Side-chain swaps in an antibody Fv against a bacterial ArsR-type protein

The binder covers a mixed surface of helices, short strands and loops on a bacterial HTH arsR-type domain-containing protein, where charged side chains lie among aromatic and aliphatic ones.

Target sequence: MRLKHFNVSFGEQVFKALGDESRIRILNLLQKNKEMCISDIEQVLDFTQTKTSRHLIYLKNSGLVSFRRVDNWVYYFLRDETADLLNQVFNYLEKDDVLIKDQNTYLVLYSNRELAVNKLHNRKWVAAP

Starting antibody Fv: VH: QVQLQESGPGLVKPSETLSLTCTVSGFSSKFYWVHWVRQAPGKGLEWLGVIFPYEIIYYNTPFTSRLTISVDTSKNQFSLKLSSVTAADTAVYYCAREETHFFGHWGQGTLVTVSS VL: EIVLTQSPDFQSVTPKEKVTITCRASQSVGRNLHWYQQKPDQSPKLLIKHASTLLSGIPSRFSGSGSGTDFTLTINSLEAEDAATYYCQQDFFRSTTFGQGTKLEIK

Here is the predicted structure of the unmutated complex.
Amino acid sequence: MRLKHFNVSFGEQVFKALGDESRIRILNLLQKNKEMCISDIEQVLDFTQTKTSRHLIYLKNSGLVSFRRVDNWVYYFLRDETADLLNQVFNYLEKDDVLIKDQNTYLVLYSNRELAVNKLHNRKWVAAP
Amino acid sequence: QVQLQESGPGLVKPSETLSLTCTVSGFSSKFYWVHWVRQAPGKGLEWLGVIFPYEIIYYNTPFTSRLTISVDTSKNQFSLKLSSVTAADTAVYYCAREETHFFGHWGQGTLVTVSS
Amino acid sequence: EIVLTQSPDFQSVTPKEKVTITCRASQSVGRNLHWYQQKPDQSPKLLIKHASTLLSGIPSRFSGSGSGTDFTLTINSLEAEDAATYYCQQDFFRSTTFGQGTKLEIK
Repeated sequence: MRLKHFNVSFGEQVFKALGDESRIRILNLLQKNKEMCISDIEQVLDFTQTKTSRHLIYLKNSGLVSFRRVDNWVYYFLRDETADLLNQVFNYLEKDDVLIKDQNTYLVLYSNRELAVNKLHNRKWVAAP
Repeated sequence: QVQLQESGPGLVKPSETLSLTCTVSGFSSKFYWVHWVRQAPGKGLEWLGVIFPYEIIYYNTPFTSRLTISVDTSKNQFSLKLSSVTAADTAVYYCAREETHFFGHWGQGTLVTVSS
Repeated sequence: EIVLTQSPDFQSVTPKEKVTITCRASQSVGRNLHWYQQKPDQSPKLLIKHASTLLSGIPSRFSGSGSGTDFTLTINSLEAEDAATYYCQQDFFRSTTFGQGTKLEIK
């Protein structure tokens, strides 16, 4: 069972993390696109590197996201423990114009995966855990 | 020109391991999600799993105990191993390249029959 | 797990008629819904990506619509070559599912 220890304390951390528009926008992208590096998120949302890193660290410390390293890249993804909850959250937000625009921006920018990755190599950041 | 081609034995005995290779060309295997999909005769499409080189792999839940997907990027080869096969694993096996959530390029498929 | 349910399972259609195939998702997939055509002994062929975007080289008689949970593939004036099985597909949250398929035959 993926949510063995989803208690009030963890729930509080999760709901506090959801109380920020920038973090909701990040979580929406991760929920829809499997995983993204910090540069992908930065480019889609038009956030600064500092803003993106700050929110990803907050989300990691809250238990909503984790990361893995592949070569020189750090990819963020949603943890299994909150997957069902976040699916419900984004079902309620499915018609929100900001979230729809964010996902459409992602789809346009990454329609050619090889080209998109090459553009980010020159601007990549490794977000520290 | 993007191409994917599956290869492997056409016949596998029950309880043995099915092993397939998907050889790709016309794109860098490092930058694309490659999926495995199968189709039993007369049946629909069944997703097996996906890999992004090297270590990012997701399996369809029923197959997590029997399925291993891997890649050798130096050979542009993706591999699938399915252990402890039964007649229910008889199918055409495809590899497919994902771009952004859709599969624009598919291999021709290779039929694997599980029979005594 | 997101289940995609297509309707109808099978339809026999007269040439030049309009055909509508539906796909219903068990929970919202936004616009992450794609349509494939598969003819006997062939690999699936992508027709429509992201609910409504027609791929280059696909005849304009094909169109797609919908978002969220309810999606439609339309063939406006069926041709004989359109006899095939059609699948919807989604790739939401680290897994992919296909609809069960809709087989179209020509009368």

Every structure here, and every gain, loss or tie, is a computed estimate rather than a measurement. Binder residues are labelled heavy or light, and all others belong to the target. Numbering runs sequentially along each chain and follows no antibody scheme. Each mutant is built from and compared with the current lead, the best design so far, which at first is the starting Fv.

Q: In CDR-H1, heavy F31 rests against target V117, and heavy W33 against K34 and E35. What happens with heavy F31→R and heavy W33→D together?

A: The pair is predicted to be very harmful. The mutant has no reliable binding pose. Trading two aromatic surfaces for charges probably costs packing, but the damage cannot be assigned to either swap.

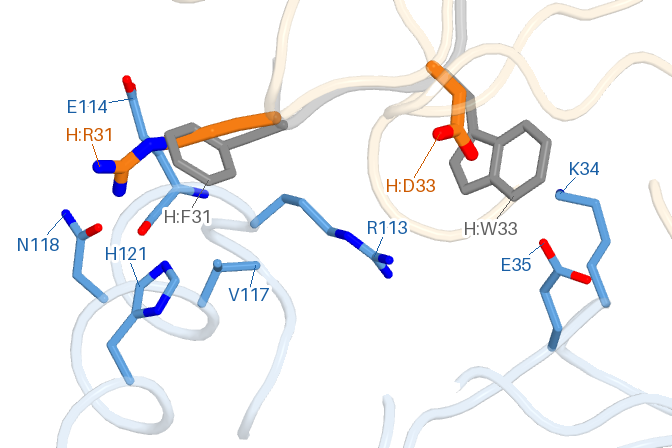
Heavy F31→R and W33→D are overlaid on the lead's pose near target K34, E35 and V117, with old side chains gray, new ones orange and target residues blue. Only one of the repeated predictions is pictured each time, with dashes for its possible hydrogen bonds; the text follows the consensus of the predictions, so the two can differ.

Q: What if heavy F31→K alone replaces the ring beside target V117?

A: This swap is predicted to be harmful. The lysine still reaches V117, and its backbone forms a hydrogen bond to R113. A positive charge may be unwelcome between a nonpolar valine and an arginine.

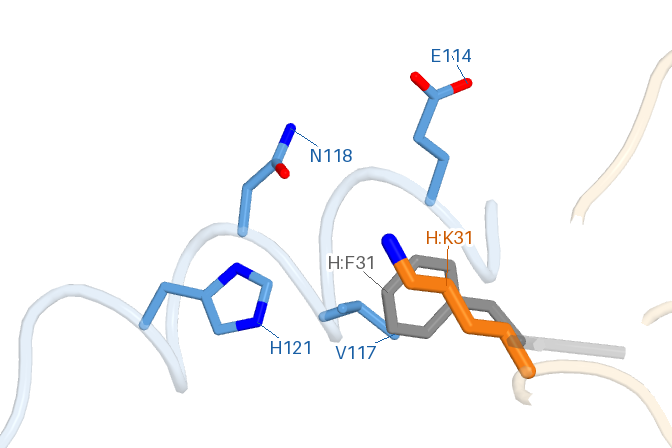
Heavy F31→K is shown with target E114, V117, N118 and H121.

Q: Light R94, in CDR-L3, forms a salt bridge with target D80. How does light R94→F fare alongside heavy F31→L at the V117 contact?

A: The combination is predicted to be very harmful. No dependable pose emerges. Phenylalanine cannot keep the salt bridge, which is a plausible cause, though this mutant alone cannot separate the swaps.

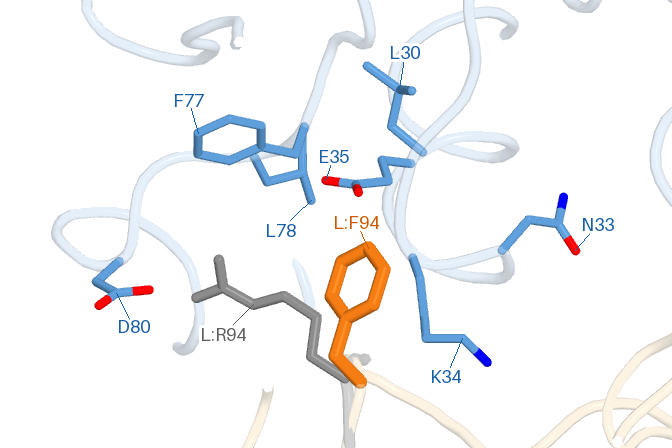
Light R94→F is overlaid on the lead's pose near target K34, F77, L78 and D80.

Q: Heavy Y32, in CDR-H1, lies against target R113. What does heavy Y32→K do?

A: It is predicted to be harmful. The lysine only grazes R113, and heavy T100 loses its hydrogen bond to the backbone of target Y110. An aromatic ring can lie along an arginine, whereas a lysine probably repels it.

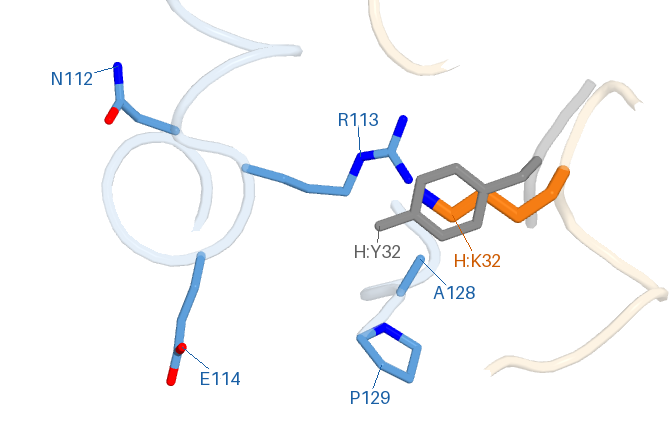
Heavy Y32→K appears with target N112, R113 and E114.

Q: Heavy T100, in CDR-H3, touches target Y106 and hydrogen bonds to the Y110 backbone, while light H50, in CDR-L2, meets L107. What follows from heavy T100→S with light H50→N?

A: Together they are predicted to be harmful. The pose is too uncertain to read contacts from. Both replacements are polar and smaller than the originals, so they may cover this target helix less well, but their separate effects are unknown.

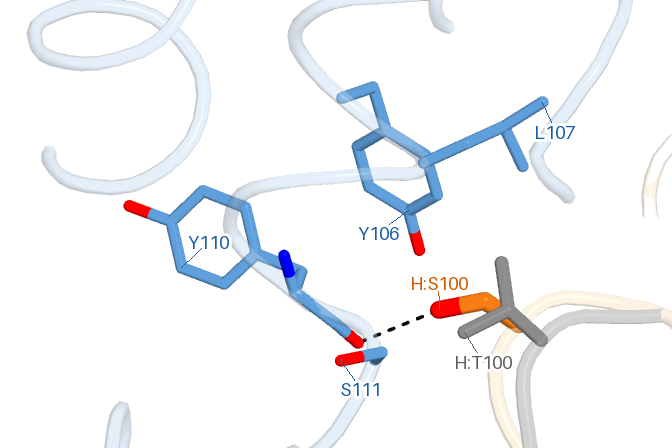
Heavy T100→S is drawn beside target Y106, L107, Y110 and S111.

Q: Heavy S28, in CDR-H1, has no regular partner on the target. What about heavy S28→N combined with heavy T100→Y at the Y106 and Y110 contact?

A: This mutant is predicted to be harmful. The new tyrosine touches Y106 but lacks the bond to Y110, heavy N28 makes no lasting contact, and light S28 loses its contact with target E94. The ring may be too bulky here, although the asparagine could also contribute.

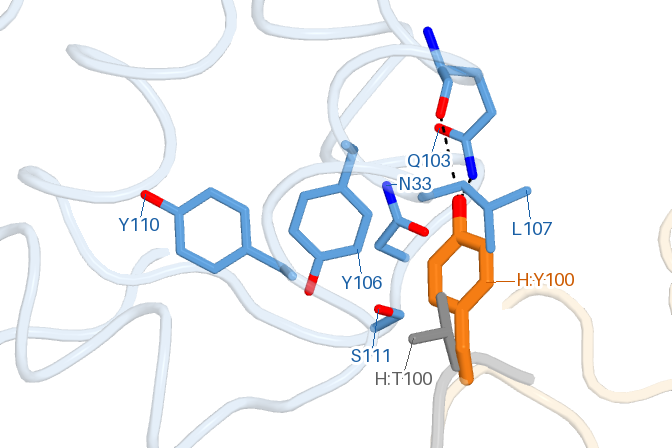
Heavy T100→Y is shown among target Q103, Y106, L107 and Y110.

Q: What is the effect of light R94→S, a single swap at the salt bridge with target D80?

A: The effect is predicted to be very harmful. The antibody can no longer be placed with confidence. Serine is short and uncharged, and both mutants that remove this arginine fare badly, suggesting that its reach and charge help anchor the complex.

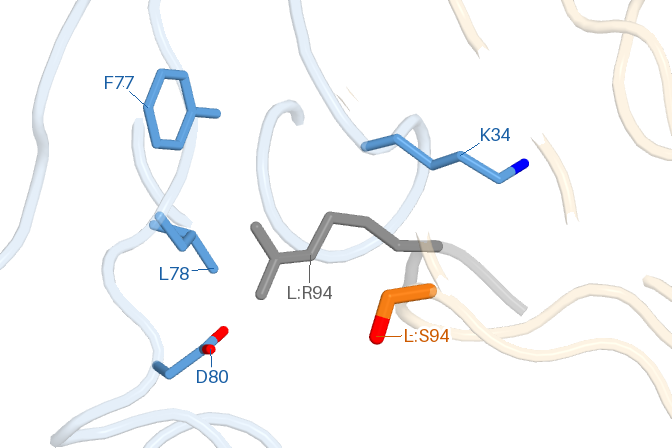
Light R94→S appears with target K34, F77, L78 and D80.

Q: Light F92, also in CDR-L3, leans on target Q31 and K32. How does light F92→T compare?

A: It is predicted to be harmless, about level with the current lead, and is not kept. The threonine has no consistent target contact, and light S28 slips away from E94. The ring's packing against these flexible polar side chains apparently adds little.

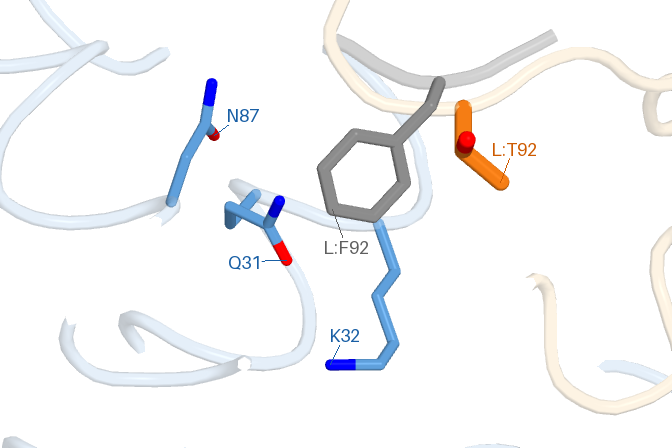
Light F92→T is drawn with target Q31, K32 and N87.

Q: What happens when heavy T100→L is the only swap at the contact with target Y106 and Y110?

A: Leucine is predicted to be harmful. It touches Y106, L107 and Y110 but has no hydroxyl to offer the Y110 backbone. Broader contact need not mean a better fit, and this position seems to suit threonine's compact, partly polar shape.

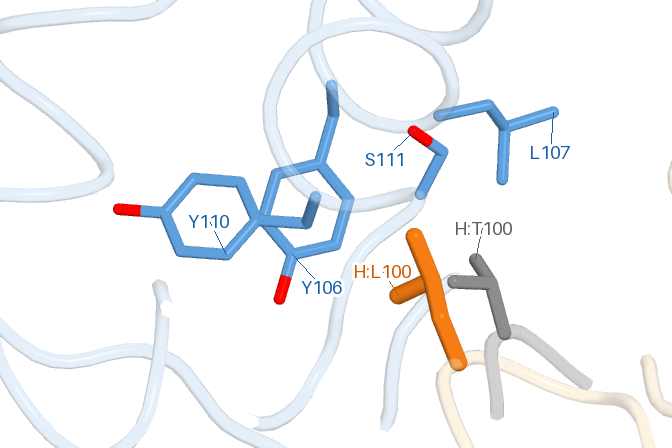
Heavy T100→L sits beside target Y106, L107, Y110 and S111.

Q: Heavy Y58, in CDR-H2, lies against target K34, and light D91, in CDR-L3, forms a salt bridge with that same lysine. What do heavy Y58→R and light D91→N do?

A: They are predicted to be very harmful. No trustworthy pose remains. One swap adds a positive charge near K34 and the other removes a negative one, so either or both could make the site inhospitable to a lysine.

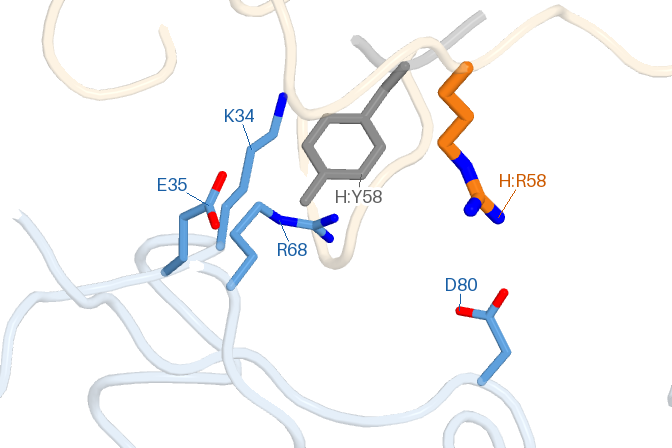
Heavy Y58→R is shown with target K34, E35, R68 and D80.

Q: How does heavy F31→L fare by itself, in place of the ring on target V117?

A: It is predicted to be helpful, and this mutant becomes the current lead. The leucine packs against E114, and its backbone hydrogen bonds to R113. Lysine makes that bond too, so the gain more likely reflects the fit of a smaller, uncharged side chain. The result also points to light R94→F as the trouble in the earlier pair.

Meanwhile, light S28 loses its packing on E94, and heavy T100 loses both its Y106 contact and its Y110 hydrogen bond. That bond is therefore unlikely to be the whole reason threonine is favored.

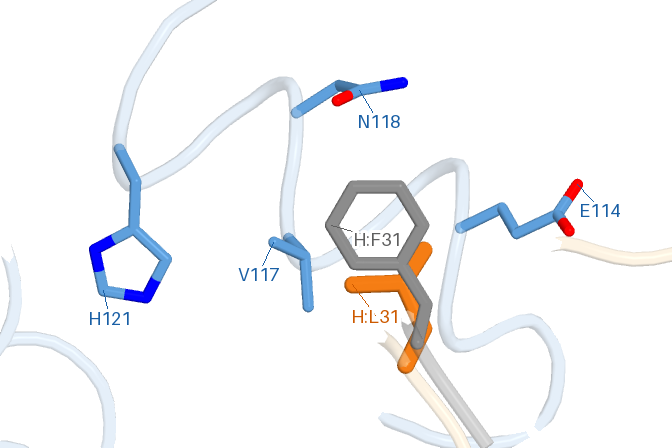
Heavy F31→L appears with target E114, V117, N118 and H121.

Q: Heavy P53, in CDR-H2, just brushes target V70. What comes of heavy P53→S?

A: The swap is predicted to be helpful and joins heavy L31 in the current lead. Serine itself still only brushes V70. However, heavy Y32 gains a hydrogen bond to E114 and heavy I56 gains contact with Y75, while heavy Y54 loses its packing on V70. Removing proline's backbone constraint may let the loops settle differently.

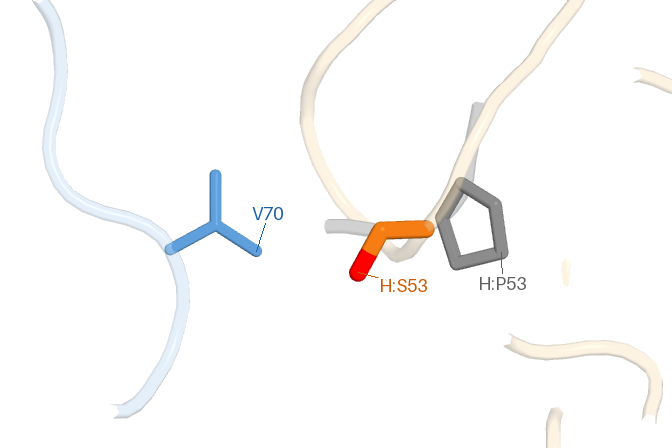
Heavy P53→S is drawn next to target V70.

Q: Light R31, in CDR-L1, makes no persistent contact with the target. What does light R31→S change?

A: It is predicted to be harmless, with no clear gain, so the current lead stays. Serine makes no persistent contact either, which fits a position with little part in the interface.

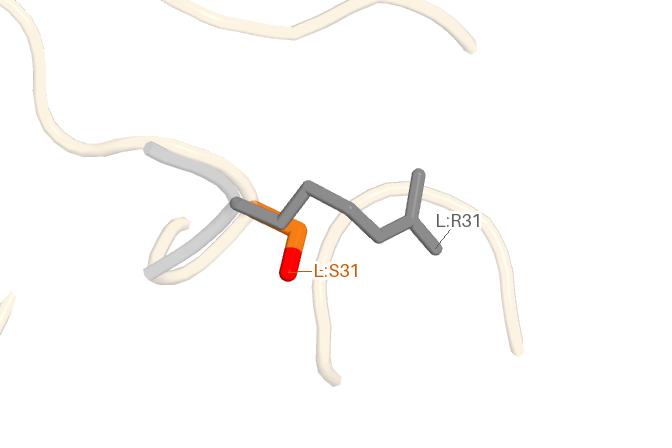
Light R31→S is shown with no target residue near enough to draw.

Q: Neither heavy S29, in CDR-H1, nor heavy F102, in CDR-H3, has a stable target contact. What about heavy S29→V with heavy F102→Y?

A: The pair is predicted to be helpful, and both swaps enter the current lead. The valine still has no regular partner, the tyrosine lightly touches S111, and heavy Y32 gains a hydrogen bond to the R113 backbone. The direct contacts explain little. A change in loop shape is possible, but neither swap can be credited alone.

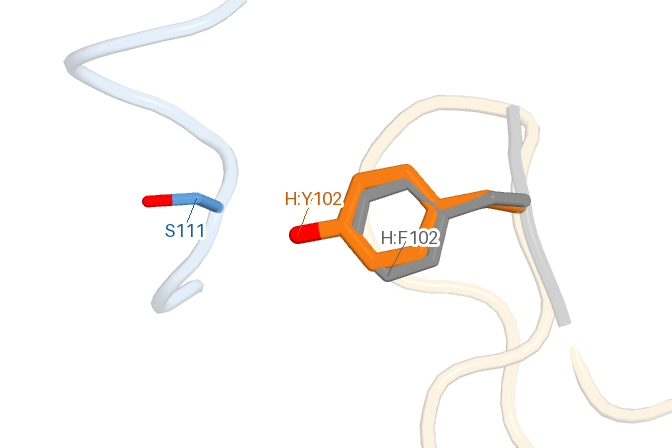
Heavy F102→Y appears beside target S111.

Q: Light S28, in CDR-L1, now only skims target N91 and E94. How does light S28→R fare?

A: Arginine is predicted to be harmless, roughly tying with the current lead, and is not carried forward. It packs against N91 and forms a salt bridge with E94. The cost of ordering a long side chain and stripping water from the charges may cancel that benefit.

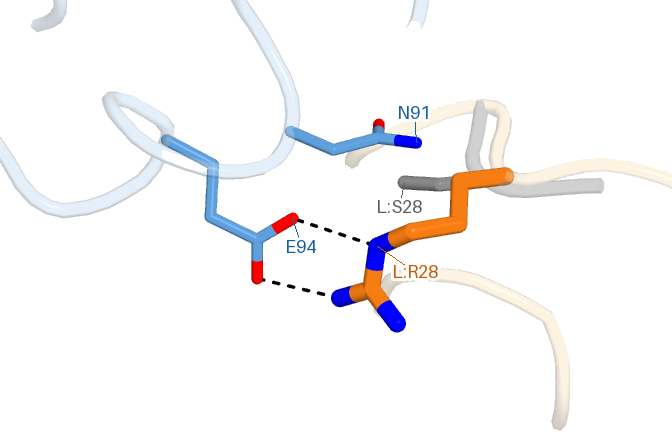
Light S28→R is drawn with target N91 and E94.

Q: Heavy Y102 has a glancing contact with target S111, as does light Q27, in CDR-L1, with N87. What follows from heavy Y102→K plus light Q27→N?

A: This mutant is predicted to be very harmful. It has no convincing pose, which the loss of such faint contacts hardly explains. The ring at heavy 102 may support CDR-H3 from within the antibody, though neither swap is tested separately.

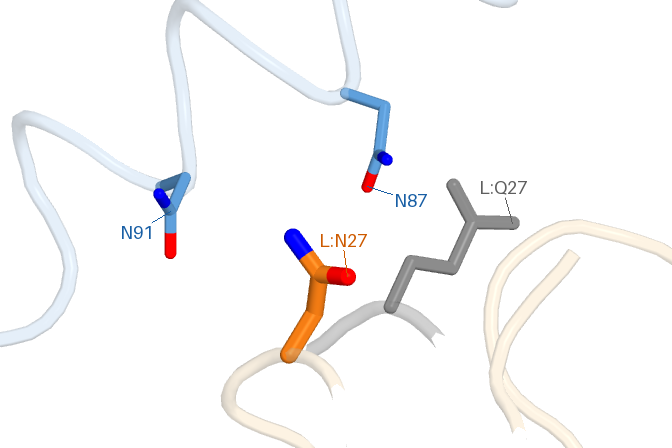
Light Q27→N is shown near target N87 and N91.

Q: Heavy F52, in CDR-H2, rests on target Y75. What does heavy F52→Y do?

A: The added hydroxyl is predicted to be harmful, and the current lead stands. The ring still rests on Y75, so the contacts offer no explanation. Perhaps the hydroxyl is crowded or lacks a partner.

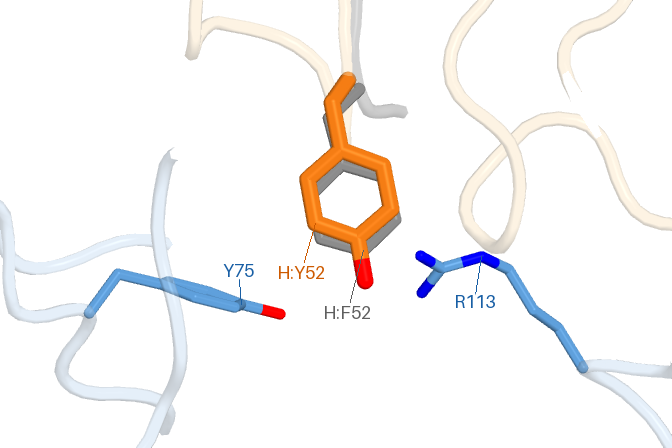
Heavy F52→Y appears with target Y75 and R113.

The best design overall carries heavy S29→V, F31→L, P53→S and F102→Y, with the light chain unchanged. It is predicted to be far better than the start, and its interface is modelled with confidence.

Final sequence: VH: QVQLQESGPGLVKPSETLSLTCTVSGFSVKLYWVHWVRQAPGKGLEWLGVIFSYEIIYYNTPFTSRLTISVDTSKNQFSLKLSSVTAADTAVYYCAREETHYFGHWGQGTLVTVSS VL: EIVLTQSPDFQSVTPKEKVTITCRASQSVGRNLHWYQQKPDQSPKLLIKHASTLLSGIPSRFSGSGSGTDFTLTINSLEAEDAATYYCQQDFFRSTTFGQGTKLEIK

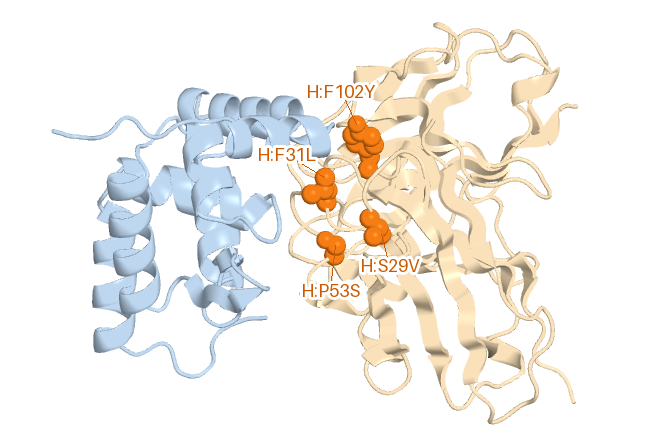
The whole final complex shows the target in pale blue and the binder in pale orange, with side chains that differ from the start as orange spheres.

Against this target, the predictions favor matched charges around K34 and D80. Light R94 pairs with D80 and has the strongest support from a single swap. Heavy E98 and light D91 pair with K34, while heavy W33 covers K34 and E35, and heavy Y58 hydrogen bonds to E35. Of these four binder residues, heavy E98 is never varied and the others change only in double mutants, so their individual worth is less certain.

Along target R113, E114 and V117, the predictions favor leucine at heavy 31 and tyrosine at heavy 32. They also prefer threonine at heavy 100, which ends up against L107 and Y110, phenylalanine at heavy 52 against Y75, and serine over proline at heavy 53. Heavy V29 and Y102 are favored as a pair, while light 28, 31 and 92 tolerate the swaps tried.

The predictions argue against removing the light 94 arginine, placing lysine at heavy 31 or 32, enlarging heavy 100, adding a hydroxyl at heavy 52, or disturbing the acidic and aromatic residues around target K34.